Designing a minibinder against ammodytoxin C

An exposed leucine on a short helix is the landmark of this binding site, a stretch of nonpolar surface with charged residues along its edge. The target is ammodytoxin C, a basic phospholipase A2 from the venom of Vipera ammodytes ammodytes.

Target sequence: SLLEFGMMILGETGKNPLTSYSFYGCYCGVGGKGTPKDATDRCCFVHDCCYGNLPDCSPKTDRYKYHRENGAIVCGKGTSCENRICECDRAAAICFRKNLKTYNYIYRNYPDILCKEESEKC

Starting minibinder, 64 residues: SELPKFLELIAEAFRILSADISEREKNRRAGELRRQAAALSPEFAGAFERVLRKAAKEYGVRIN

Predicted starting complex, target first:
């Protein structure tokens, strides 16, 4: 769920998931349209695509178990949906960590109207 | 910190918006969540409102 994902992002990046990633670029947060602004936004684009592979799941509300082993995220066992959601979230958290060097504060509250270019296909 | 409580409010907002209940009931329950977010801090109240508005648009729900 968004609870686990938000806490996972905090643990991975040290950034507040709400203020840093909930409205970033064209794909981070609710909705998604246009061209991803940068590598961090592309993490969100891929994450949106990952959820799109799970049309019979409820990623925002279905809770899953995970823990950390020496800092690495380890998804626990649950339902098929829970396992697949956890892996989508894990990949995004790792992607955010990898791209912290190019995280751009100008994009953290990016207006939806600037995301009107042709949407990139998954 | 209050972040886990806030994230639970956000998840509940999505549950409410996707539920098979009336728009009036969705608004009533969203109002309860708004008050809970405000009780955490002004920053959380503002962030909740932004997420709620965007989520409601995605679900085609008019939020007062």
């Amino acid at each position: 769920s968004l609870l686990e994902f938000g806490m996972m992002i905090l643990g991975e990046t040290g950034k507040n998931p709400l203020t840093s990633y909930s409205f970033y670029g064209c794909y981070c947060g609710v909705g998604g349209k246009g061209t991803p602004k940068d590598a961090t936004d592309r993490c969100c684009f891929v994450h949106d695509c990952c959820y799109g592979n799970l049309p019979d799941c409820s990623p925002k509300t279905d809770r899953y178990k995970y823990h950390r082993e020496n800092g690495a995220i380890v998804c626990g066992k649950g339902t098929s949906c829970e396992n697949r959601i956890c892996e989508c979230d894990r990949a995004a958290a790792i992607c955010f960590r990898k791209n912290l060097k190019t995280y751009n504060y100008i994009y953290r509250n990016y207006p939806d109207i600037l995301c009107k270019e042709e949407s990139e296909k998954c | 910190s209050e972040l886990p409580k806030f994230l639970e409010l956000i998840a509940e907002a999505f549950r409410i918006l996707s539920a098979d209940i009336s728009e009036r009931e969705k608004n009533r329950r969203a109002g309860e969540l708004r008050r809970q977010a405000a009780a955490l801090s002004p920053e959380f109240a503002g962030a909740f409102e932004r997420v709620l508005r965007k989520a409601a648009k995605e679900y085609g729900v008019r939020i007062n």

All structures and binding outcomes here are computed predictions, not measurements.

The landmark is target Leu18, initially met by binder Phe6, Phe44 and Ala47. Binder helix 1 also lies against target Leu2, Leu3 and Met7 and reaches the loop holding Lys60, Thr61 and Arg63. Binder helix 3 faces target Phe23, Val30, Asn109 and Asp112. Each variant is made from, and compared with, the best design so far, called the parent sequence.

1. Is the interaction with the target likely to be reinforced by L7I and I10Y? Prediction: No, likely severely undermined. In helix 1 of the parent sequence, Leu7 nestles against target Leu3, Gly6 and Met7, while Ile10 grazes target Leu2. The variant has no reliable bound structure. Isoleucine branches closer to the backbone than leucine and may fit that patch poorly, but the bulky tyrosine could also contribute.

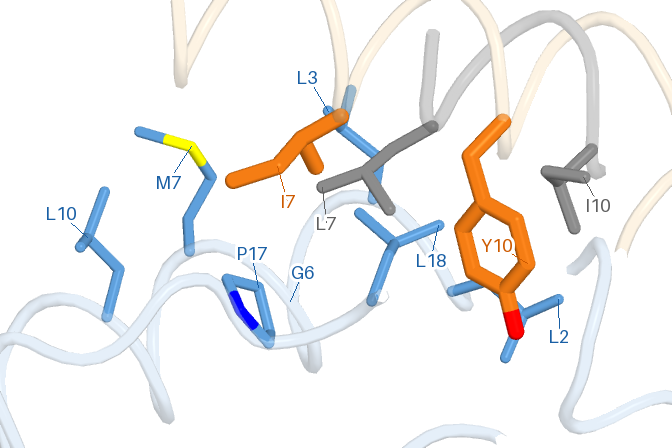
L7I and I10Y near target Leu2, Leu3, Gly6 and Met7, with old side chains gray, new ones orange and target residues blue. Each close-up shows one of several predicted models, with close polar atoms joined by dashes; a bond that most other predictions lack is treated as absent in the text.

2. Which word describes the binding consequence of F6L with K54V? Prediction: Decline. Binder Phe6 rests on target Leu18, and binder Lys54, in helix 3, lies along target Val30 and forms a salt bridge with target Asp112. The variant cannot be placed with confidence. Valine has neither the reach nor the charge for that bridge, a plausible cost, although this pair alone cannot separate the edits.

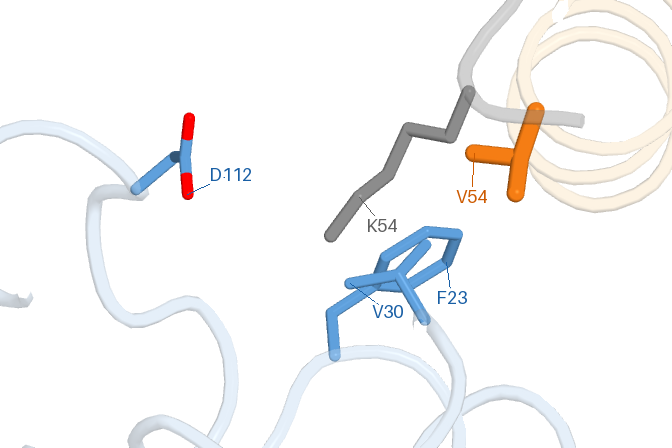
K54V beside target Phe23, Val30 and Asp112.

3. What happens to binding when the binder carries L7W and K54T? Prediction: Binding probably deteriorates sharply. No dependable complex emerges. Tryptophan may be too large for the space that binder Leu7 fills over target Gly6, and threonine cannot reproduce the charge pairing of binder Lys54 with target Asp112. Either edit could account for the loss.

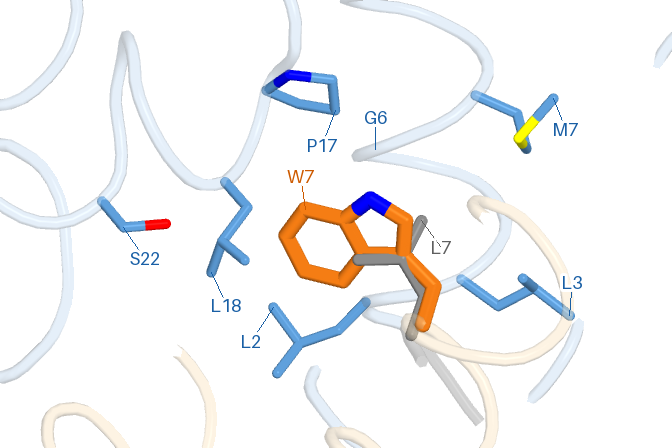
L7W among target Leu2, Leu3, Gly6, Met7 and Leu18.

4. Are F6L and E58Q likely to reinforce the interaction? Prediction: No, it is likely left as is. Binder Leu6 still meets target Leu18, where binder Ile10 gains contact and Phe44 loses it. In helix 3, Gln58 settles against target Val30, which the glutamate only brushes. Position 6 apparently needs no aromatic ring, making K54V the likelier culprit in variant 2. The parent sequence stays.

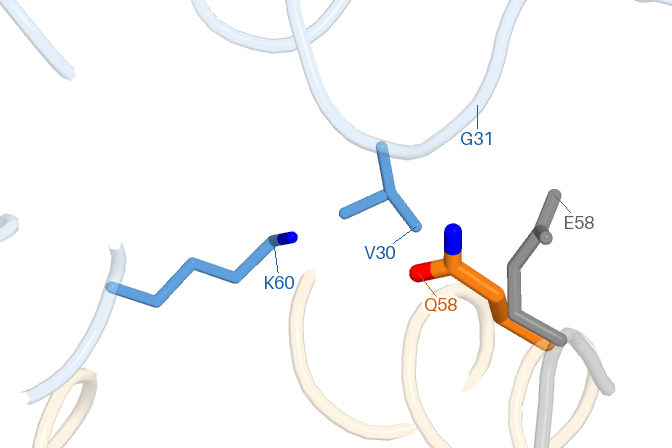
E58Q near target Val30, Gly31 and Lys60.

5. What is the binding consequence of R15Q with A55V? Prediction: Decline, and a large one. Arg15 in binder helix 1 leans on target Thr61, and Ala55 in helix 3 just reaches target Val30. The variant's placement is too uncertain to read new contacts. Valine is bulkier than alanine and less suited to a helix, which may matter, but the arginine edit cannot be excluded.

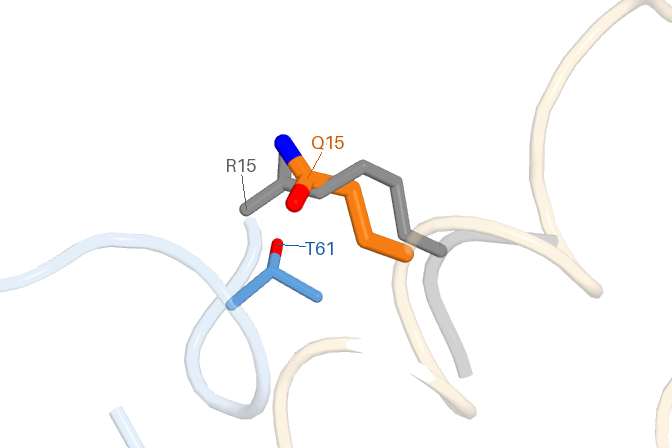
R15Q beside target Thr61.

6. How does binding respond to P4M and A55M? Prediction: It probably deteriorates. Binder Pro4, near the start of helix 1, touches target Met7, while binder Ala55 sits at the fringe of target Val30. Both compact residues become long, flexible ones, and no convincing bound arrangement results. Crowding is possible, but the contacts do not settle the cause.

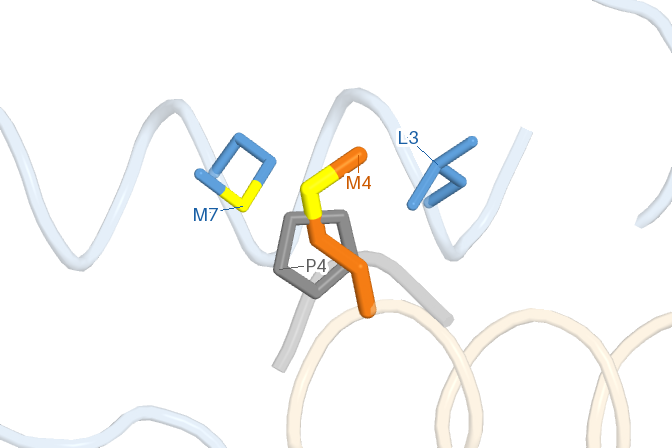
P4M next to target Leu3 and Met7.

7. Is the interaction likely to be reinforced by P4E and S18P? Prediction: Yes, likely reinforced. Binder Glu4 keeps the proline's contact with target Met7 and also reaches target Leu3. Its methylene groups can cover nonpolar surface, and a negative charge generally suits the first turn of a helix. Binder position 18 makes no lasting target contact before or after, so P4E is the more plausible contributor, though it is not tested alone. Both edits enter the parent sequence.

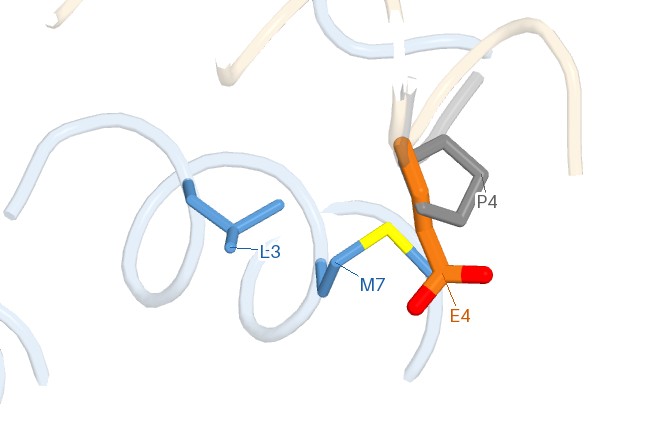
P4E next to target Leu3 and Met7.

8. Which word sums up the effect of L3I and E4W on binding? Prediction: Decline, a steep one. In the parent sequence, binder Leu3 lies against target Pro17, and binder Glu4 spans target Leu3 and Met7. The variant yields no trustworthy complex. Altered branching, a bulky ring or the missing charge could each unsettle this end of helix 1, even though both new residues are hydrophobic.

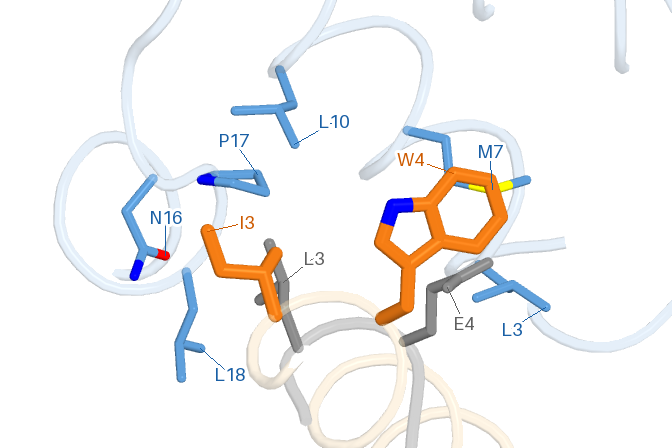
L3I and E4W near target Leu3, Met7, Leu10 and Pro17.

9. What happens to binding with L3M and F14M? Prediction: It probably deteriorates greatly. These edits touch widely spaced parts of helix 1: binder Leu3 on target Pro17, and binder Phe14 against target Leu2, Val30 and Lys60. The new contacts cannot be modelled reliably. Flexible methionine may be a poor substitute for a branched leucine or a broad, rigid ring, and the blame cannot be divided.

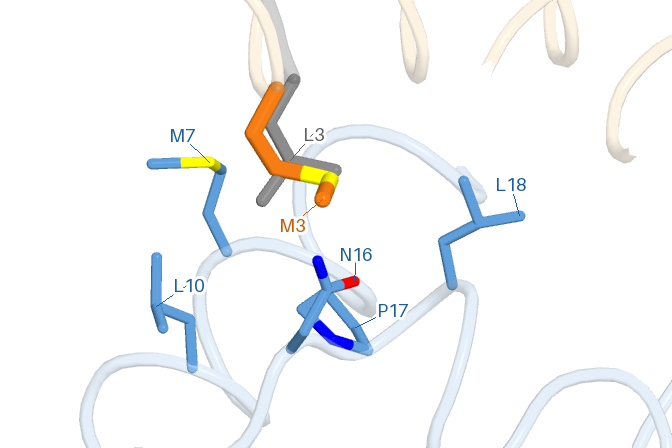
L3M near target Met7, Leu10, Asn16 and Pro17.

10. Are V51I and K54I likely to strengthen the interaction? Prediction: No, they likely undermine it. Binder Ile51 keeps the valine's contact with target Phe23, and binder Ile54 still lies on target Val30. Gone are the lysine's salt bridge to target Asp112 and its hydrogen bond to the Val30 backbone. Since the packing survives, these polar losses are the simplest explanation.

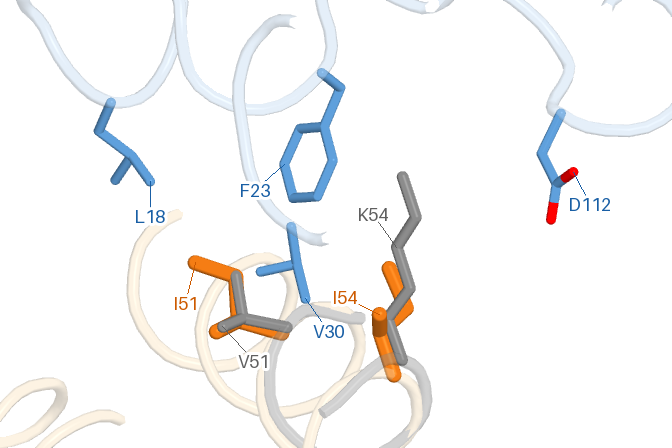
V51I and K54I with target Phe23, Val30 and Asp112.

11. What do A11V and P18S mean for binding? Prediction: Improvement, by a wide margin. In helix 1, Ala11 only skims target Lys60 and Thr61, whereas Val11 fits against target Ser1, Leu2, Leu3 and Thr61. Elsewhere, binder Glu58 gains a salt bridge to target Lys60, while binder Glu8 loses its bridge to target Arg63 and binder Lys54 its hydrogen bond to target Val30. The restored binder Ser18 has no steady contact, so valine filling a small hollow is the likelier cause. Both edits are carried forward.

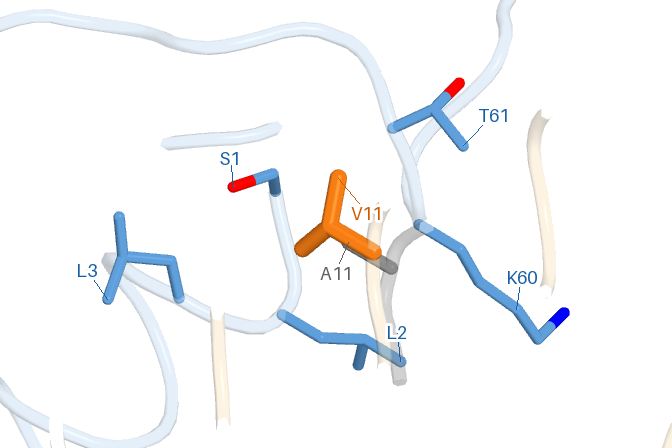
A11V among target Ser1, Leu2, Leu3, Lys60 and Thr61.

12. What becomes of binding when the binder carries V11Y and R50L? Prediction: It probably deteriorates sharply. Binder Val11 occupies the hollow by the target's amino terminus, and Arg50 in helix 3 rests on target Phe23 while hydrogen bonding to target Asn109. The variant finds no reliable placement. Tyrosine may overfill the hollow, and a leucine side chain cannot supply the hydrogen bond.

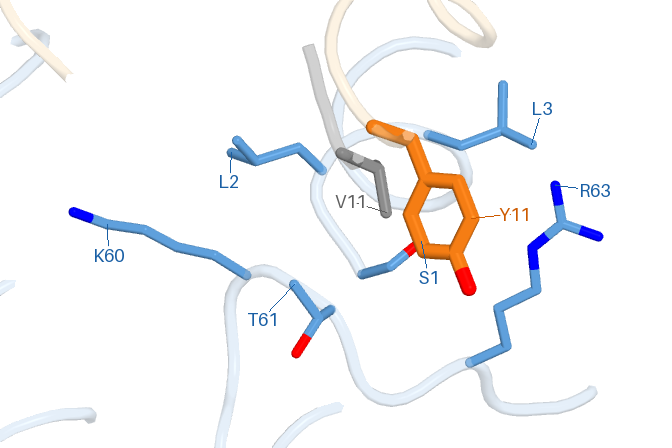
V11Y near target Ser1, Leu2, Leu3 and Thr61.

13. Is the interaction likely to be reinforced by V11Y with A47V? Prediction: No, likely undermined. Binder Tyr11 reaches target Arg63 and hydrogen bonds to the Thr61 backbone, but gives up target Leu2. Binder Val47 only grazes target Leu18, where alanine sits closely. Contacts along helix 1 also rearrange, with binder Glu4 leaving target Leu3 and Met7, as though added bulk displaces the helix. The milder loss suggests that R50L contributes in variant 12.

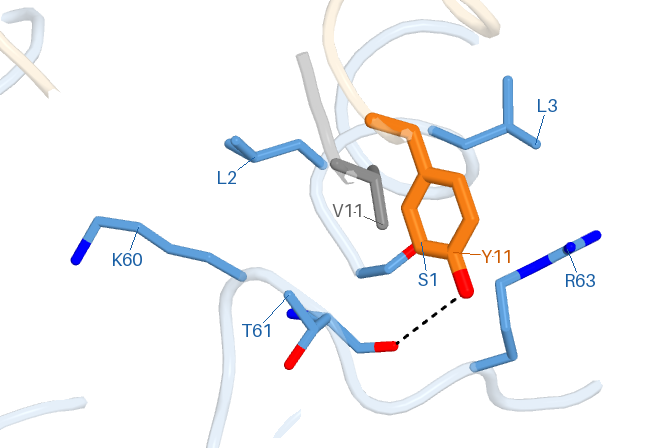
V11Y with target Ser1, Leu3, Thr61 and Arg63.

14. Which word describes the binding consequence of K54Y with A55S? Prediction: Decline, though slight. Binder Tyr54 stays against target Val30 and hydrogen bonds to its backbone, while binder Ser55 remains as marginal as the alanine. The salt bridge to target Asp112 disappears, as does that between binder Glu58 and target Lys60. The new hydrogen bond may partly offset these losses.

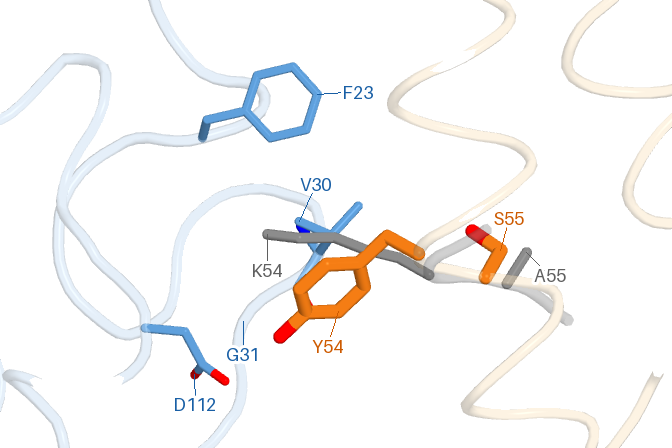
K54Y and A55S near target Val30, Gly31 and Asp112.

15. What happens to binding with K54R and E58R? Prediction: It probably stays level. Binder Arg54 preserves the contact with target Val30 and the bridge to target Asp112, and now packs against that aspartate too. Binder Arg58 replaces a salt bridge to target Lys60 with a nearby like charge. Either the effects cancel or the bridge at position 58 matters little. Neither edit is kept.

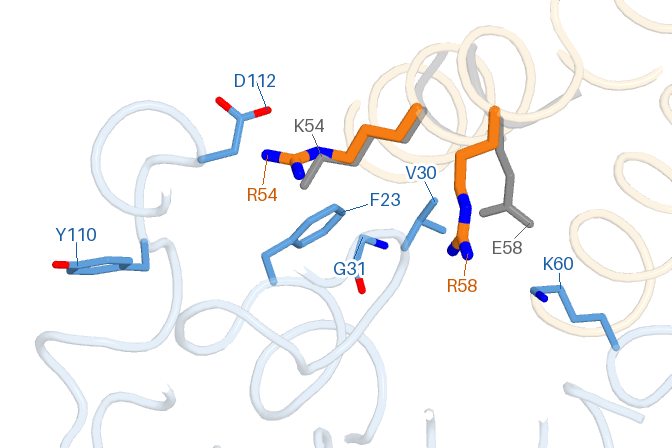
K54R and E58R with target Val30, Lys60 and Asp112.

16. Are E4Y and R50Y likely to reinforce the interaction? Prediction: No, it is likely weakened. Binder Tyr4 still covers target Leu3 and Met7, and binder Tyr50 still meets target Phe23, but the hydrogen bond to target Asn109 is lost. Binder Leu3 leaves target Met7 and binder Val51 leaves Phe23. Binder Glu8 regains its bridge to target Arg63, apparently too little to compensate.

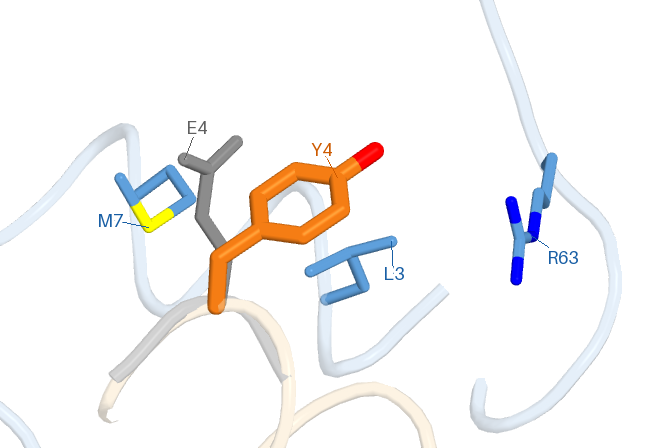
E4Y beside target Leu3, Met7 and Arg63.

17. What follows for binding from R50I and A55Y? Prediction: Decline, a severe one. Binder Ile50 retains target Phe23 but cannot hydrogen bond to target Asn109. Binder Tyr55 presses on target Val30 and Lys60, while binder Val51 shifts from Phe23 to Val30, and helix 1 loses some packing on target Leu3 and Met7. The tyrosine may push the binder out of register, compounding the missing hydrogen bond.

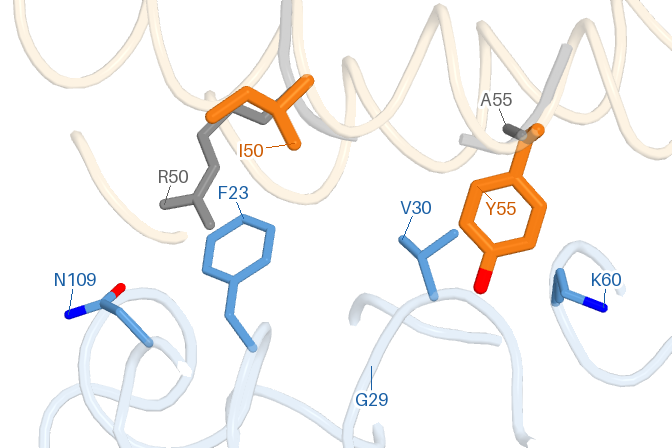
R50I and A55Y with target Phe23, Val30, Lys60 and Asn109.

18. How does binding respond to I10Y and A47F? Prediction: It probably deteriorates. Both new rings meet target Leu18, and binder Phe47 extends to target Thr19, Ser22 and Phe23. Binder Leu3 and Leu7 also gain Leu18, but binder Phe44 loses it, and binder Glu58 loses its bridge to target Lys60. The contacts do not clearly explain the decline, although crowding around Leu18 is possible.

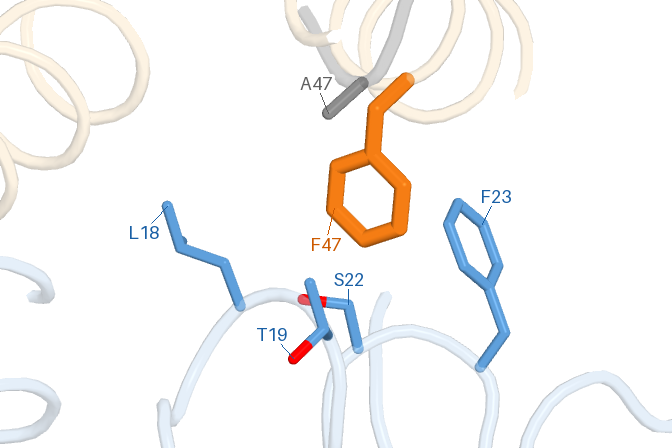
A47F near target Leu18, Thr19, Ser22 and Phe23.

19. Is the interaction likely to be reinforced by F6Q and R15E? Prediction: Yes, likely reinforced. Binder Glu15 still rests on target Thr61 and gives up the arginine's hydrogen bond to that residue's backbone, but it removes a positive charge close to target Arg63. Binder Gln6 stays on target Leu18, which binder Leu3, Leu7 and Ile10 now join as Ala47 leaves. Relief of repulsion, repacking around Leu18 or both may explain the gain. Both edits are kept.

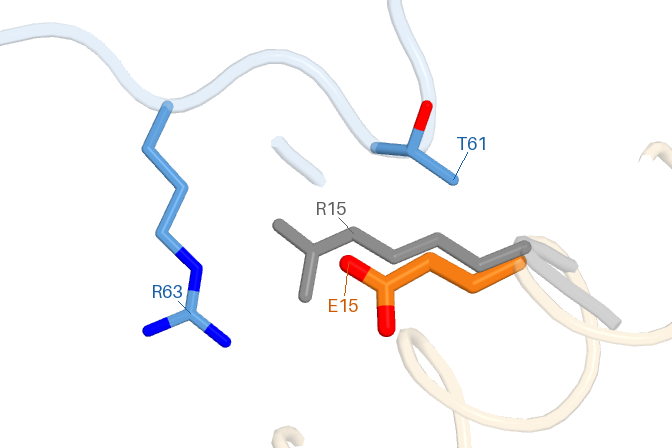
R15E beside target Thr61 and Arg63.

The best design overall is variant 19, which carries P4E, F6Q, A11V and R15E relative to the start. It has a confidently modelled interface and is predicted to bind far better than the starting design.

Final sequence: SELEKQLELIVEAFEILSADISEREKNRRAGELRRQAAALSPEFAGAFERVLRKAAKEYGVRIN

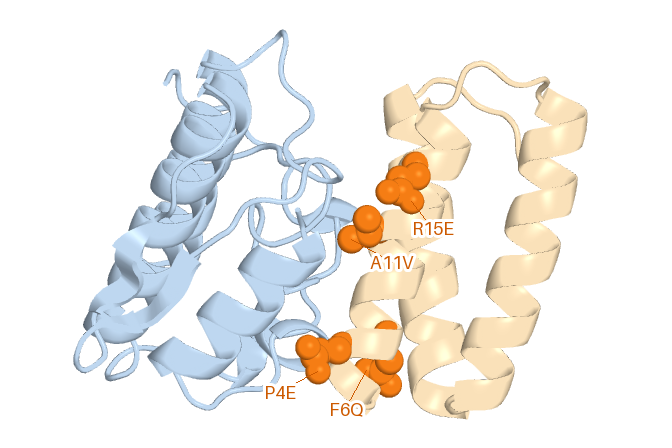
The whole final complex, with the target pale blue, the binder pale orange and side chains that differ from the start as orange spheres.

The predictions favor a binder whose helix 1 lays a closely fitted nonpolar stripe across target Leu2, Leu3, Met7 and Leu18. That means leucines at binder positions 3 and 7, isoleucine at 10, a compact valine at 11 and phenylalanine at 14. Beside the stripe, they favor glutamate at 4 and at 15, the latter near target Arg63, while position 6 accepts leucine or glutamine in place of a ring.

On helix 3, the predictions favor long, positively charged side chains that combine packing with a polar contact: arginine at 50 for target Phe23 and Asn109, and lysine or arginine at 54 for target Val30 and Asp112. Alanine remains preferred at binder positions 47 and 55, whereas 58 appears tolerant.

Because the edits come in pairs, these preferences for single positions are inferences. Taken together, the predictions argue against large aromatic residues at binder positions 4, 7, 10, 11, 47 and 55, and against trading the polar tips at 50 and 54 for purely hydrophobic side chains.